# Asp77 and Its Greasy Neighbors: Reading a Predicted Antibody Interface

## An acid on a helix

Start with Asp77. It sits on a helix of the target, carries a negative charge, and has mostly greasy company: Leu74, Ala78 and Phe81. A binder that settles here has to satisfy a charge and cover oily surface at once.

The target is a rhodanese domain-containing protein from a Marinimicrobia bacterium, and the sequence shown may be one domain of it. The binder is an antibody Fv, a heavy and a light variable domain. Binder residues carry the prefix H: or L:, and residues without a prefix belong to the target. Numbering runs sequentially along each chain shown.

Target sequence: MFKKKAYFKCISITEAKAVIKSKNAAFVDIRDESSFSNSHIPNAIHLTKNNMDSFLKNKNKYDHLIVYCYHGILSRDAAEFFIKQGFKNVYSLNGGFSEYAQTQTELQRNNEAKEIL

Starting Fv: VH: EVQLQESGPSLVKPSQTLSLTCSVTGDFRNSFFLSWIRKFPGNKLEYMGYIFLLGYTLYHPSLKSRISITRDTSKNQHYLQLSSVTTEDTATYYCANGYSGYWGEGTLVTVSA VL: DIVLTQSPATLSVTPGDSVSLSCRASQSVGMEFHWYQQKSHESPRLLIKYEDQRQSGIPSRFSGSGSGTDFTLSINSVETEDFGMYFCQQRSFFHQTFGGGTKLEIK

Co-folded model of the target and the binder:
Amino acid sequence: MFKKKAYFKCISITEAKAVIKSKNAAFVDIRDESSFSNSHIPNAIHLTKNNMDSFLKNKNKYDHLIVYCYHGILSRDAAEFFIKQGFKNVYSLNGGFSEYAQTQTELQRNNEAKEIL
Amino acid sequence: EVQLQESGPSLVKPSQTLSLTCSVTGDFRNSFFLSWIRKFPGNKLEYMGYIFLLGYTLYHPSLKSRISITRDTSKNQHYLQLSSVTTEDTATYYCANGYSGYWGEGTLVTVSA
Amino acid sequence: DIVLTQSPATLSVTPGDSVSLSCRASQSVGMEFHWYQQKSHESPRLLIKYEDQRQSGIPSRFSGSGSGTDFTLSINSVETEDFGMYFCQQRSFFHQTFGGGTKLEIK
């Protein structure tokens, strides 16, 4: 007998850029306050202990959630939690903010090189 | 392999606060995710509460006004506090890891004058 | 809250008998339904996870079945080491509940 279980998806930064263009899509940052304040993905919702209940009550406002942490490991547990809470489409960002930040640094360097040439 | 060990006083007087510690070894996620469960005389199990990512806690509604679950990730320890205890709080208290299905050995706490 | 009702409360059997333990939920259980065994003076031991998946190290005589609201733990050819308490559990992410237990005892 086969059983179907709802699961989140693990996605790359490239895939996340496509997903975020969808209607009612959001990044969710689960890192600590100092890390979020220092740098975060633009427009990311900073999820904290204090706003968790409100966020859960508003789950129907989101069709797509891309959850990220530092390195893409703990965000998988958070994504599973949101699936169980009834969020529609939930994703975990592979490599977390660390990989995102490297990608942004590489893009900035490439753009500066093109301007010189 | 995951190991969980409860510790704390085995005897608490009525109206006092019951305080227990769960020490965790193994998977680093055990430092973030833990449940507390108690078994009453007569073998009834009651889920007391859960601490999750970000320190978010979920408590059984009947305990909400008197329970506190906290953690110290640097020590790999979780803490249970249950205030204003009565003899009805006499039970074996367990910490448990929801991801692996492992439970600690349990500790009997008796509430008696 | 999801209420789990286990039956029978006590099941008396002779070693070698095959038995079925029932757990009924007051409403459909989501993704996580589990069975535990607890012998006297021991902590609970996970037997079956996710309705029908046997935990590593659990003998093949144990099996789980069912879905939604009706679940069964089966023990084919009970051995003397199997006597003790059996609990069902559902684990919604916010609120876990347990059944009242079935005592499996020697006849």

Every structure and every outcome here is a computer model's opinion of the interface, not a laboratory measurement. Whether any of these antibodies really binds is unknown.

In the starting model, H:Arg29 forms a salt bridge with Asp77, and H:Phe33 lies against the same residue. The second heavy-chain loop, CDR-H2, does much of the greasy work: H:Phe52 covers Ala78 and Phe81, H:Leu53 reaches Ile30 and Leu74, and H:Leu54 sits on Ile30, Leu47 and Thr48. H:Tyr56 packs against Met52 and hydrogen-bonds to Asp53. On the light chain, L:Glu32 pairs with Lys84 but also sits near the like-charged Glu80.

Each variant below is built on the parent sequence, meaning the best design so far.

## From Asp77 to Thr48: the first two heavy-chain loops

The first mutation is H:Phe33Val, in CDR-H1. Predicted affinity falls, and the parent sequence stays as it is. In the parent, the phenylalanine ring rests on Asp77. With valine, the model finds no placement it trusts, so there are no new contacts to read. A likely reason is lost surface, since valine is much smaller and has no ring.

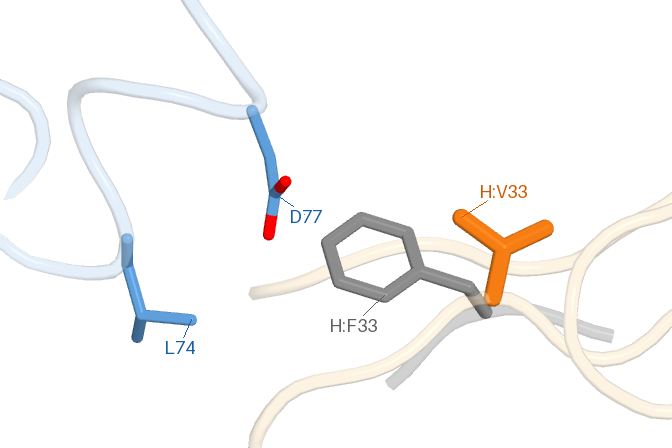
H:Phe33Val laid onto the earlier design's pose, with the old side chain in gray, the new one in orange, and target residues Leu74 and Asp77 in blue. Here and below, any dashes link polar atoms that lie close in one sampled model; the text follows the consensus of the predictions, so the two can differ.

Next comes H:Gly55Ala, in CDR-H2. This one is computed to be favorable, and alanine is carried forward into the parent sequence. Position 55 only grazes Lys49, before and after. Elsewhere, L:Met31 gains packing on Lys4 while H:Leu53 loses its contact with Ile30. These changes don't explain the gain. Alanine does make a loop less flexible than glycine, which may help.

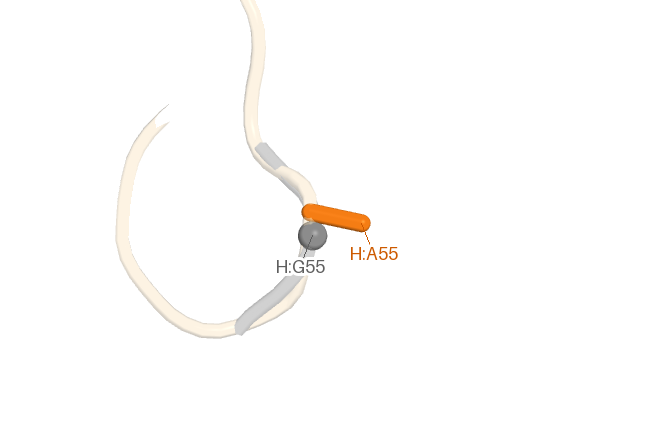
H:Gly55Ala, with no target residue close enough to be drawn.

One position back, the variant is H:Leu54Val. Predicted affinity falls sharply, and leucine stays. In the parent, that leucine packs on Thr48; the valine version yields no reliable pose. Valine is one carbon shorter, so it probably fills this spot less well.

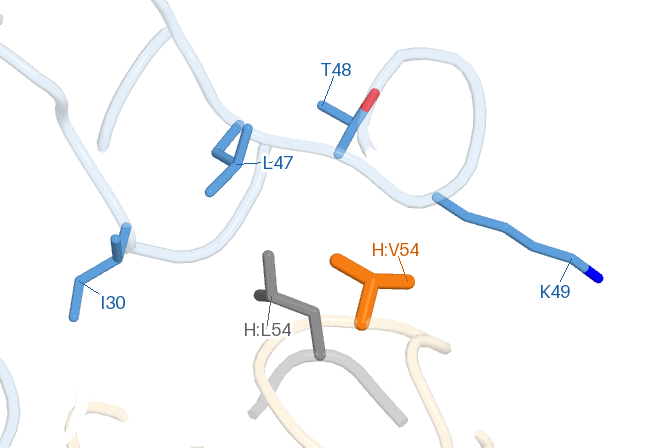
H:Leu54Val beside target residues Ile30, Leu47, Thr48 and Lys49.

## The third loops, heavy and light

In CDR-H3, the mutation is H:Tyr99Val. It is computed to be strongly unfavorable, and the parent sequence is unchanged. The tyrosine makes only light contact with Asp77 and Glu80, and the valine model is too uncertain to interpret. Valine removes both the ring and the hydroxyl, but such faint contacts don't account for so large a drop.

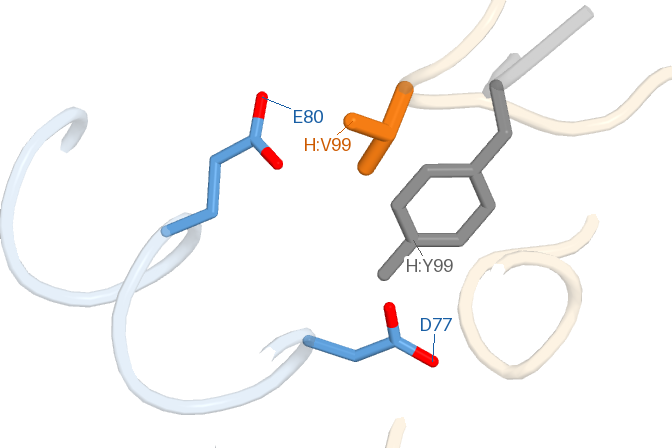
H:Tyr99Val near target residues Asp77 and Glu80.

Across on the light chain, L:Phe93Ser changes CDR-L3. Again the predicted loss is large, and phenylalanine remains. Its ring only brushes Lys84, and the serine variant has no dependable pose. The target contacts don't explain the size of this fall. The ring may matter more inside the antibody than against the target, though nothing here tests that.

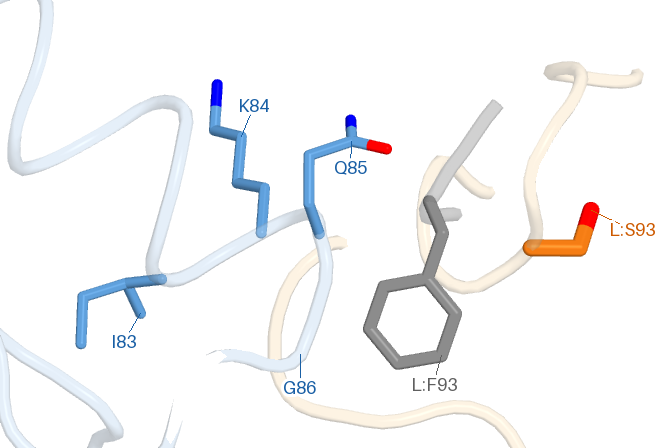
L:Phe93Ser laid onto the earlier design's pose, with target residues Ile83, Lys84, Gln85 and Gly86.

## Ile30 to Phe82: the reach of CDR-H2

We return to position 55, now alanine, for H:Ala55Met. Predicted affinity falls, and alanine keeps its place. The small side chain just touches Lys49; with methionine, the model no longer commits to an arrangement. Methionine is far bulkier, so crowding is a reasonable guess.

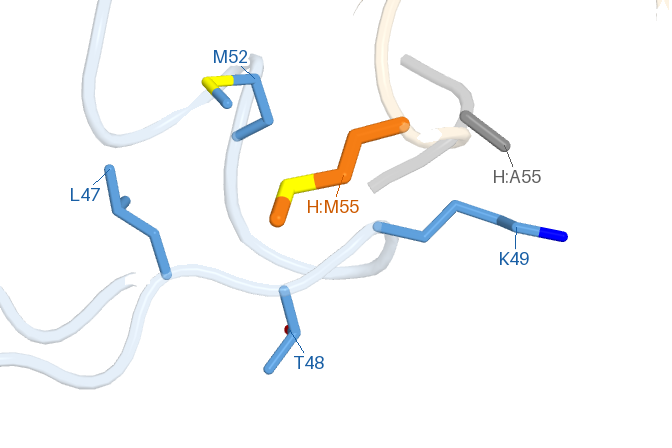
H:Ala55Met with target residues Leu47, Thr48, Lys49 and Met52.

The next variant combines three mutations: H:Leu53Ile, H:Leu54Met and L:Asp52Asn. Together they leave predicted affinity about where it was, and none is carried forward. H:Ile53 keeps Leu74 and Ala78 and adds Ile30. H:Met54 spreads from Thr48 alone to Ile30, Leu47, Thr48 and Met52. On the light chain, L:Asp52 gives up a salt bridge with Lys3, as expected when asparagine removes the charge. Greasy gains may be offsetting that loss, but the three changes can't be separated.

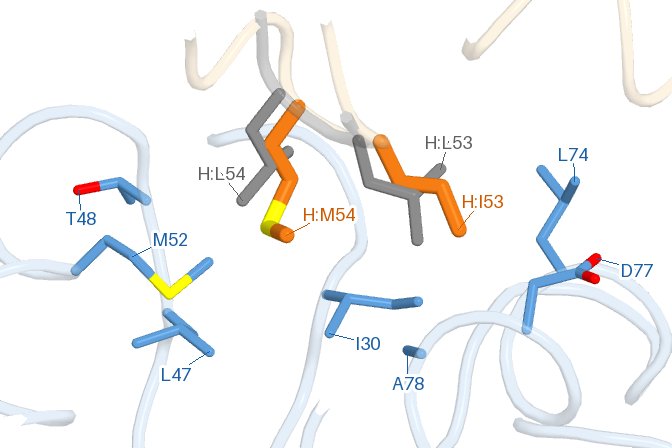
H:Leu54Met and H:Leu53Ile with target residues Ile30, Leu47, Thr48, Met52, Leu74, Asp77 and Ala78.

At position 53 alone, the mutation is H:Leu53Phe. It is computed to be favorable, and phenylalanine joins the parent sequence. Leucine packs on Leu74 and Ala78; the phenylalanine covers those two plus Ile30, Met52, Phe81 and Phe82. The pose shifts as well. H:Tyr99 now packs on Lys84, L:Tyr50 hydrogen-bonds to Lys84, and L:Phe94 reaches Phe81. L:Glu32 moves out of its uneasy closeness to Glu80, while H:Phe28 lets go of Leu74. The simplest inference is that a larger, purely greasy ring suits this oily patch.

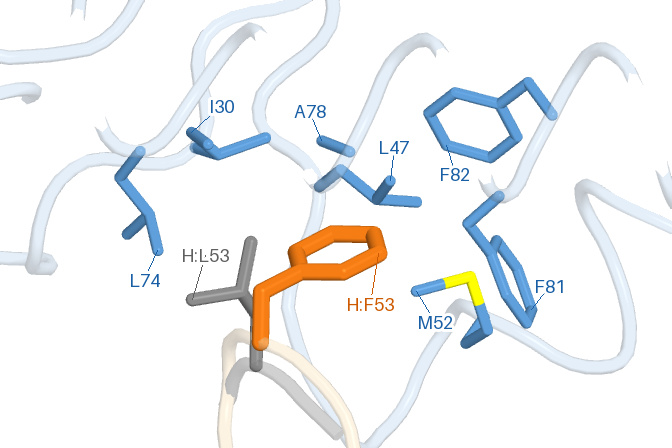
H:Leu53Phe with target residues Ile30, Leu47, Met52, Leu74, Ala78, Phe81 and Phe82.

Another triple follows: H:Phe33Leu, H:Leu54Val and L:Gln53Glu. Predicted affinity falls, and the parent sequence stands. Position 33 has no steady target contact in this pose, with either residue. H:Val54 holds Ile30 and Thr48 but loses Leu47. L:Gln53 merely grazes Lys3, and its glutamate replacement makes no lasting contact. Elsewhere, H:Tyr56 drops Leu56 and Phe81, and L:Phe94 also comes off Phe81. Less greasy contact fits the result, but the blame can't be divided among the three.

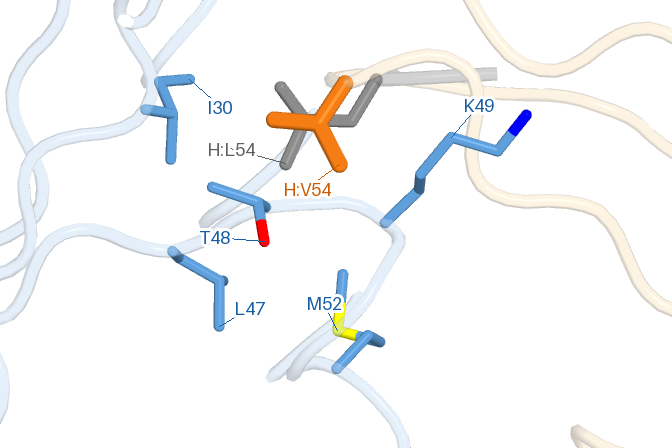
H:Leu54Val, one of three mutations in this variant, with target residues Ile30, Leu47, Thr48, Lys49 and Met52.

## Lys84 and the charges around it

Now a charge enters CDR-H3, with H:Gly98Arg. On its own, it is computed to be strongly unfavorable, and glycine stays. The glycine has no steady target contact. The arginine ends up near Lys84, positive beside positive, which probably costs binding. The pose moves too: H:Arg29 gains Ile73, H:Phe33 gains Leu74 and H:Tyr99 gains Asp77. In exchange, H:Tyr56 loses Leu56, H:Tyr99 loses Lys84, and L:Tyr50 loses its hydrogen bond to Lys84.

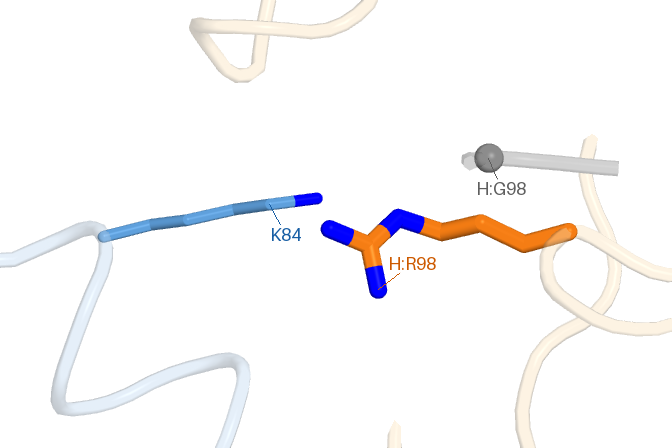
H:Gly98Arg near target residue Lys84.

The light chain already has an arginine near Lys84, and the mutation here is L:Arg91Asp. Predicted affinity falls sharply, so arginine remains. This is a useful puzzle. The swap replaces a like-charge approach with a salt bridge to Lys84, and H:Phe52 even gains Asp77. Against that, H:Tyr56 stops packing on Asp53, and L:Tyr50 loses its hydrogen bond to Lys84. The listed contacts don't settle why the drop is so large, and they warn us that a new salt bridge is no guarantee.

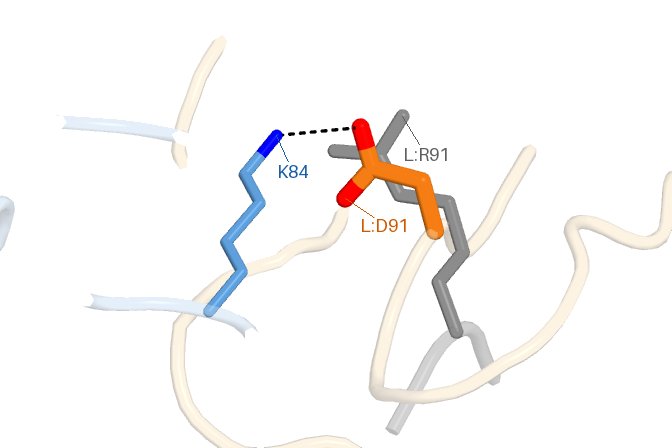
L:Arg91Asp near target residue Lys84.

## Asp53 at one end, Asp77 at the other

At the Asp53 end, the mutation is H:Tyr56Lys. It is computed to be strongly unfavorable, and tyrosine is kept. In the parent, tyrosine packs on Met52, Asp53, Leu56 and Phe81 and hydrogen-bonds to Asp53. Lysine gives no pose worth reading. Its positive charge might look suited to Asp53, but it has no ring to cover the greasy neighbors, a plausible reason for the loss.

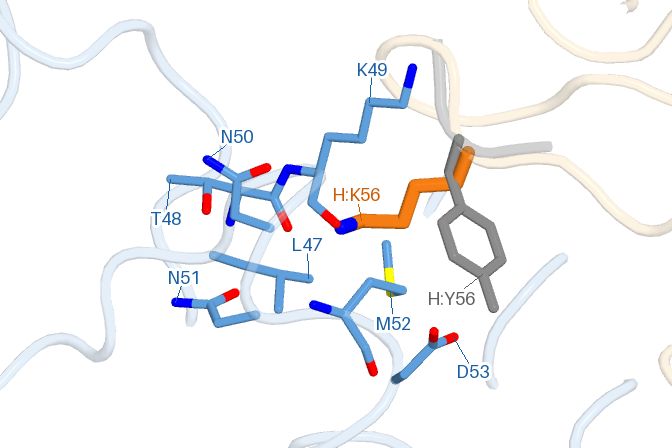
H:Tyr56Lys laid onto the earlier design's pose, with target residues Leu47, Thr48, Lys49, Asn50, Asn51, Met52 and Asp53.

At the Asp77 end, three mutations arrive together: H:Phe52Ile, H:Gly98Arg and L:Glu32Asp. The combination is computed to be favorable, and all three enter the parent sequence. H:Ile52 keeps the contact with Phe81. L:Asp32 keeps the salt bridge with Lys84, though not the packing. H:Arg98 now packs on Asp77, forms a salt bridge with it, and hydrogen-bonds to its backbone. H:Phe28 also gains Ile73, and H:Phe33 gains Leu74. The costs are H:Tyr99 leaving Lys84, L:Tyr50 losing its hydrogen bond there, and L:Phe93 leaving Gln85.

Opposite charges meeting at Asp77 probably help. Yet the same arginine alone is predicted to do great harm, so its surroundings matter. Whether H:Ile52, L:Asp32 or both make the difference is not isolated.

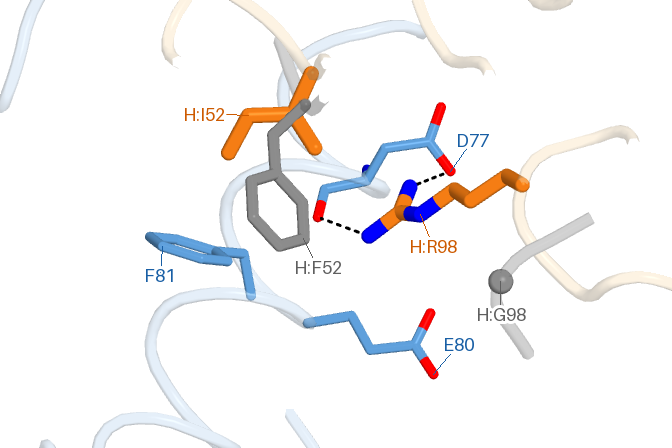
H:Gly98Arg and H:Phe52Ile with target residues Asp77, Glu80 and Phe81.

## Back along the greasy strip

Position 54 comes up again, as H:Leu54Ser. Predicted affinity falls sharply, and leucine stays. Leucine covers Ile30, Leu47 and Thr48; serine keeps only Thr48, with a backbone-to-backbone hydrogen bond to Lys49. The pose shifts. H:Phe33 gains Ala78, H:Phe53 gains Leu47 and H:Tyr99 gains Asp77, but H:Phe28 loses Ile73, H:Phe53 loses Phe81, and H:Arg29 loses its salt bridge with Asp77. A small polar side chain is probably a poor match for Ile30 and Leu47.

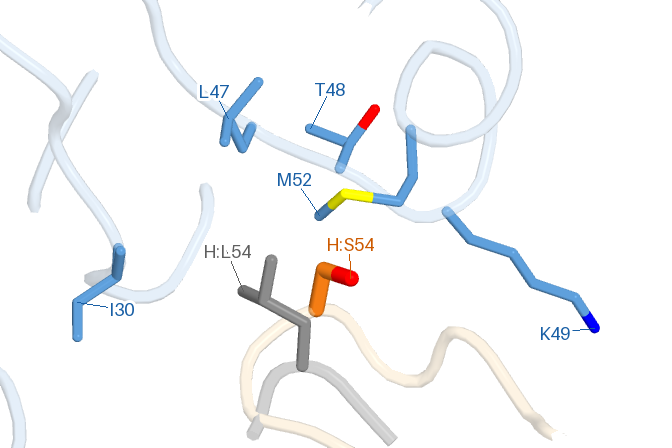
H:Leu54Ser with target residues Ile30, Leu47, Thr48, Lys49 and Met52.

Next door, H:Phe53Tyr adds a single hydroxyl. The change is computed to be strongly unfavorable, and phenylalanine stays. In the parent, its ring packs on Ile30, Met52, Ala78, Phe81 and Phe82. The tyrosine variant has no trustworthy pose. Placing a polar group among such greasy residues is the likely difficulty.

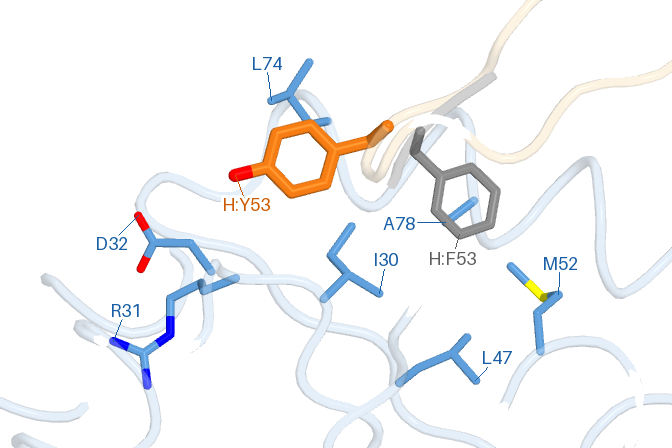
H:Phe53Tyr with target residues Ile30, Arg31, Asp32, Leu47, Met52, Leu74 and Ala78.

The reverse change, at position 56, is H:Tyr56Phe. Here too predicted affinity falls sharply, and tyrosine remains. Phenylalanine keeps Met52 and adds Lys49, but loses Asp53, both packing and hydrogen bond, along with Leu56. The pose shifts: H:Phe32 and H:Phe33 pack on Ile73 and H:Ile52 on Asp77, while H:Phe28 leaves Ile73, H:Phe33 leaves Leu74, and H:Arg29 loses its salt bridge with Asp77. Without the hydroxyl, the side chain can't hydrogen-bond to Asp53, which probably matters.

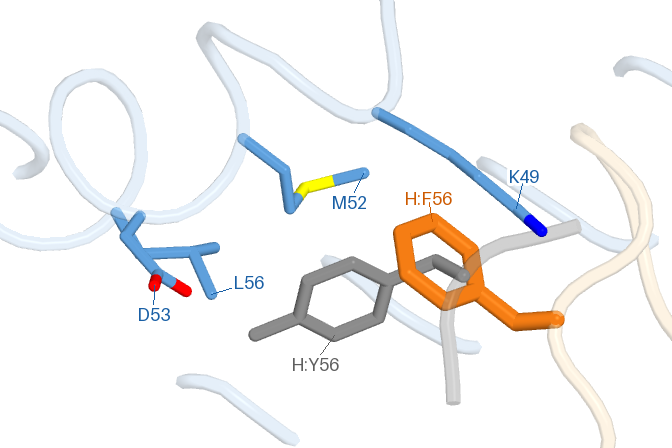
H:Tyr56Phe with target residues Lys49, Met52, Asp53 and Leu56.

The best design overall is therefore the parent sequence as it now stands, with H:Gly55Ala, H:Leu53Phe, H:Phe52Ile, H:Gly98Arg and L:Glu32Asp. Its predicted affinity is far above the starting design's, and the model is moderately confident in its interface.

Final Fv: VH: EVQLQESGPSLVKPSQTLSLTCSVTGDFRNSFFLSWIRKFPGNKLEYMGYIIFLAYTLYHPSLKSRISITRDTSKNQHYLQLSSVTTEDTATYYCANRYSGYWGEGTLVTVSA VL: DIVLTQSPATLSVTPGDSVSLSCRASQSVGMDFHWYQQKSHESPRLLIKYEDQRQSGIPSRFSGSGSGTDFTLSINSVETEDFGMYFCQQRSFFHQTFGGGTKLEIK

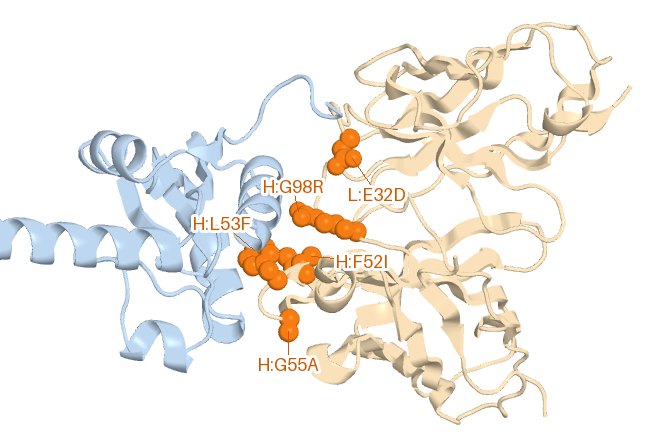
The whole final complex, with the target in pale blue, the binder in pale orange, and the side chains that differ from the start as orange spheres.

## What this target wants from a binder

The predictions favor a greasy CDR-H2 with one well-placed polar group. Position H:53 wants a large ring without a hydroxyl, over Ile30, Met52, Ala78, Phe81 and Phe82. Position H:54 wants a long greasy side chain against Ile30, Leu47 and Thr48. Leucine serves; valine and serine alone do badly, and methionine has been seen only in a neutral combination. Position H:56 wants tyrosine, because neither a ring without the hydroxyl nor a charge without the ring is a predicted substitute. Position H:55 wants to stay small, with alanine favored over both glycine and methionine.

Around Asp77, the models favor positive charge. H:Arg29 supplies it throughout most of the series, though that position is never varied. H:Arg98 adds more, but only the version with H:Ile52 and L:Asp32 is predicted to gain. Near Lys84, an acid at L:32 keeps a salt bridge as either glutamate or aspartate.

Aromatic residues at H:33, H:99 and L:93 are best left alone, even where they barely meet the target. For H:33, valine alone is unfavorable, while leucine was tried only in company. L:Arg91 also deserves caution: it sits near a like charge, yet its acidic replacement is predicted to be much worse.

What to avoid, then, is trimming or adding polarity along the greasy strip, bulk at H:55, and trusting a new charge pair without checking what the rest of the interface gives up for it.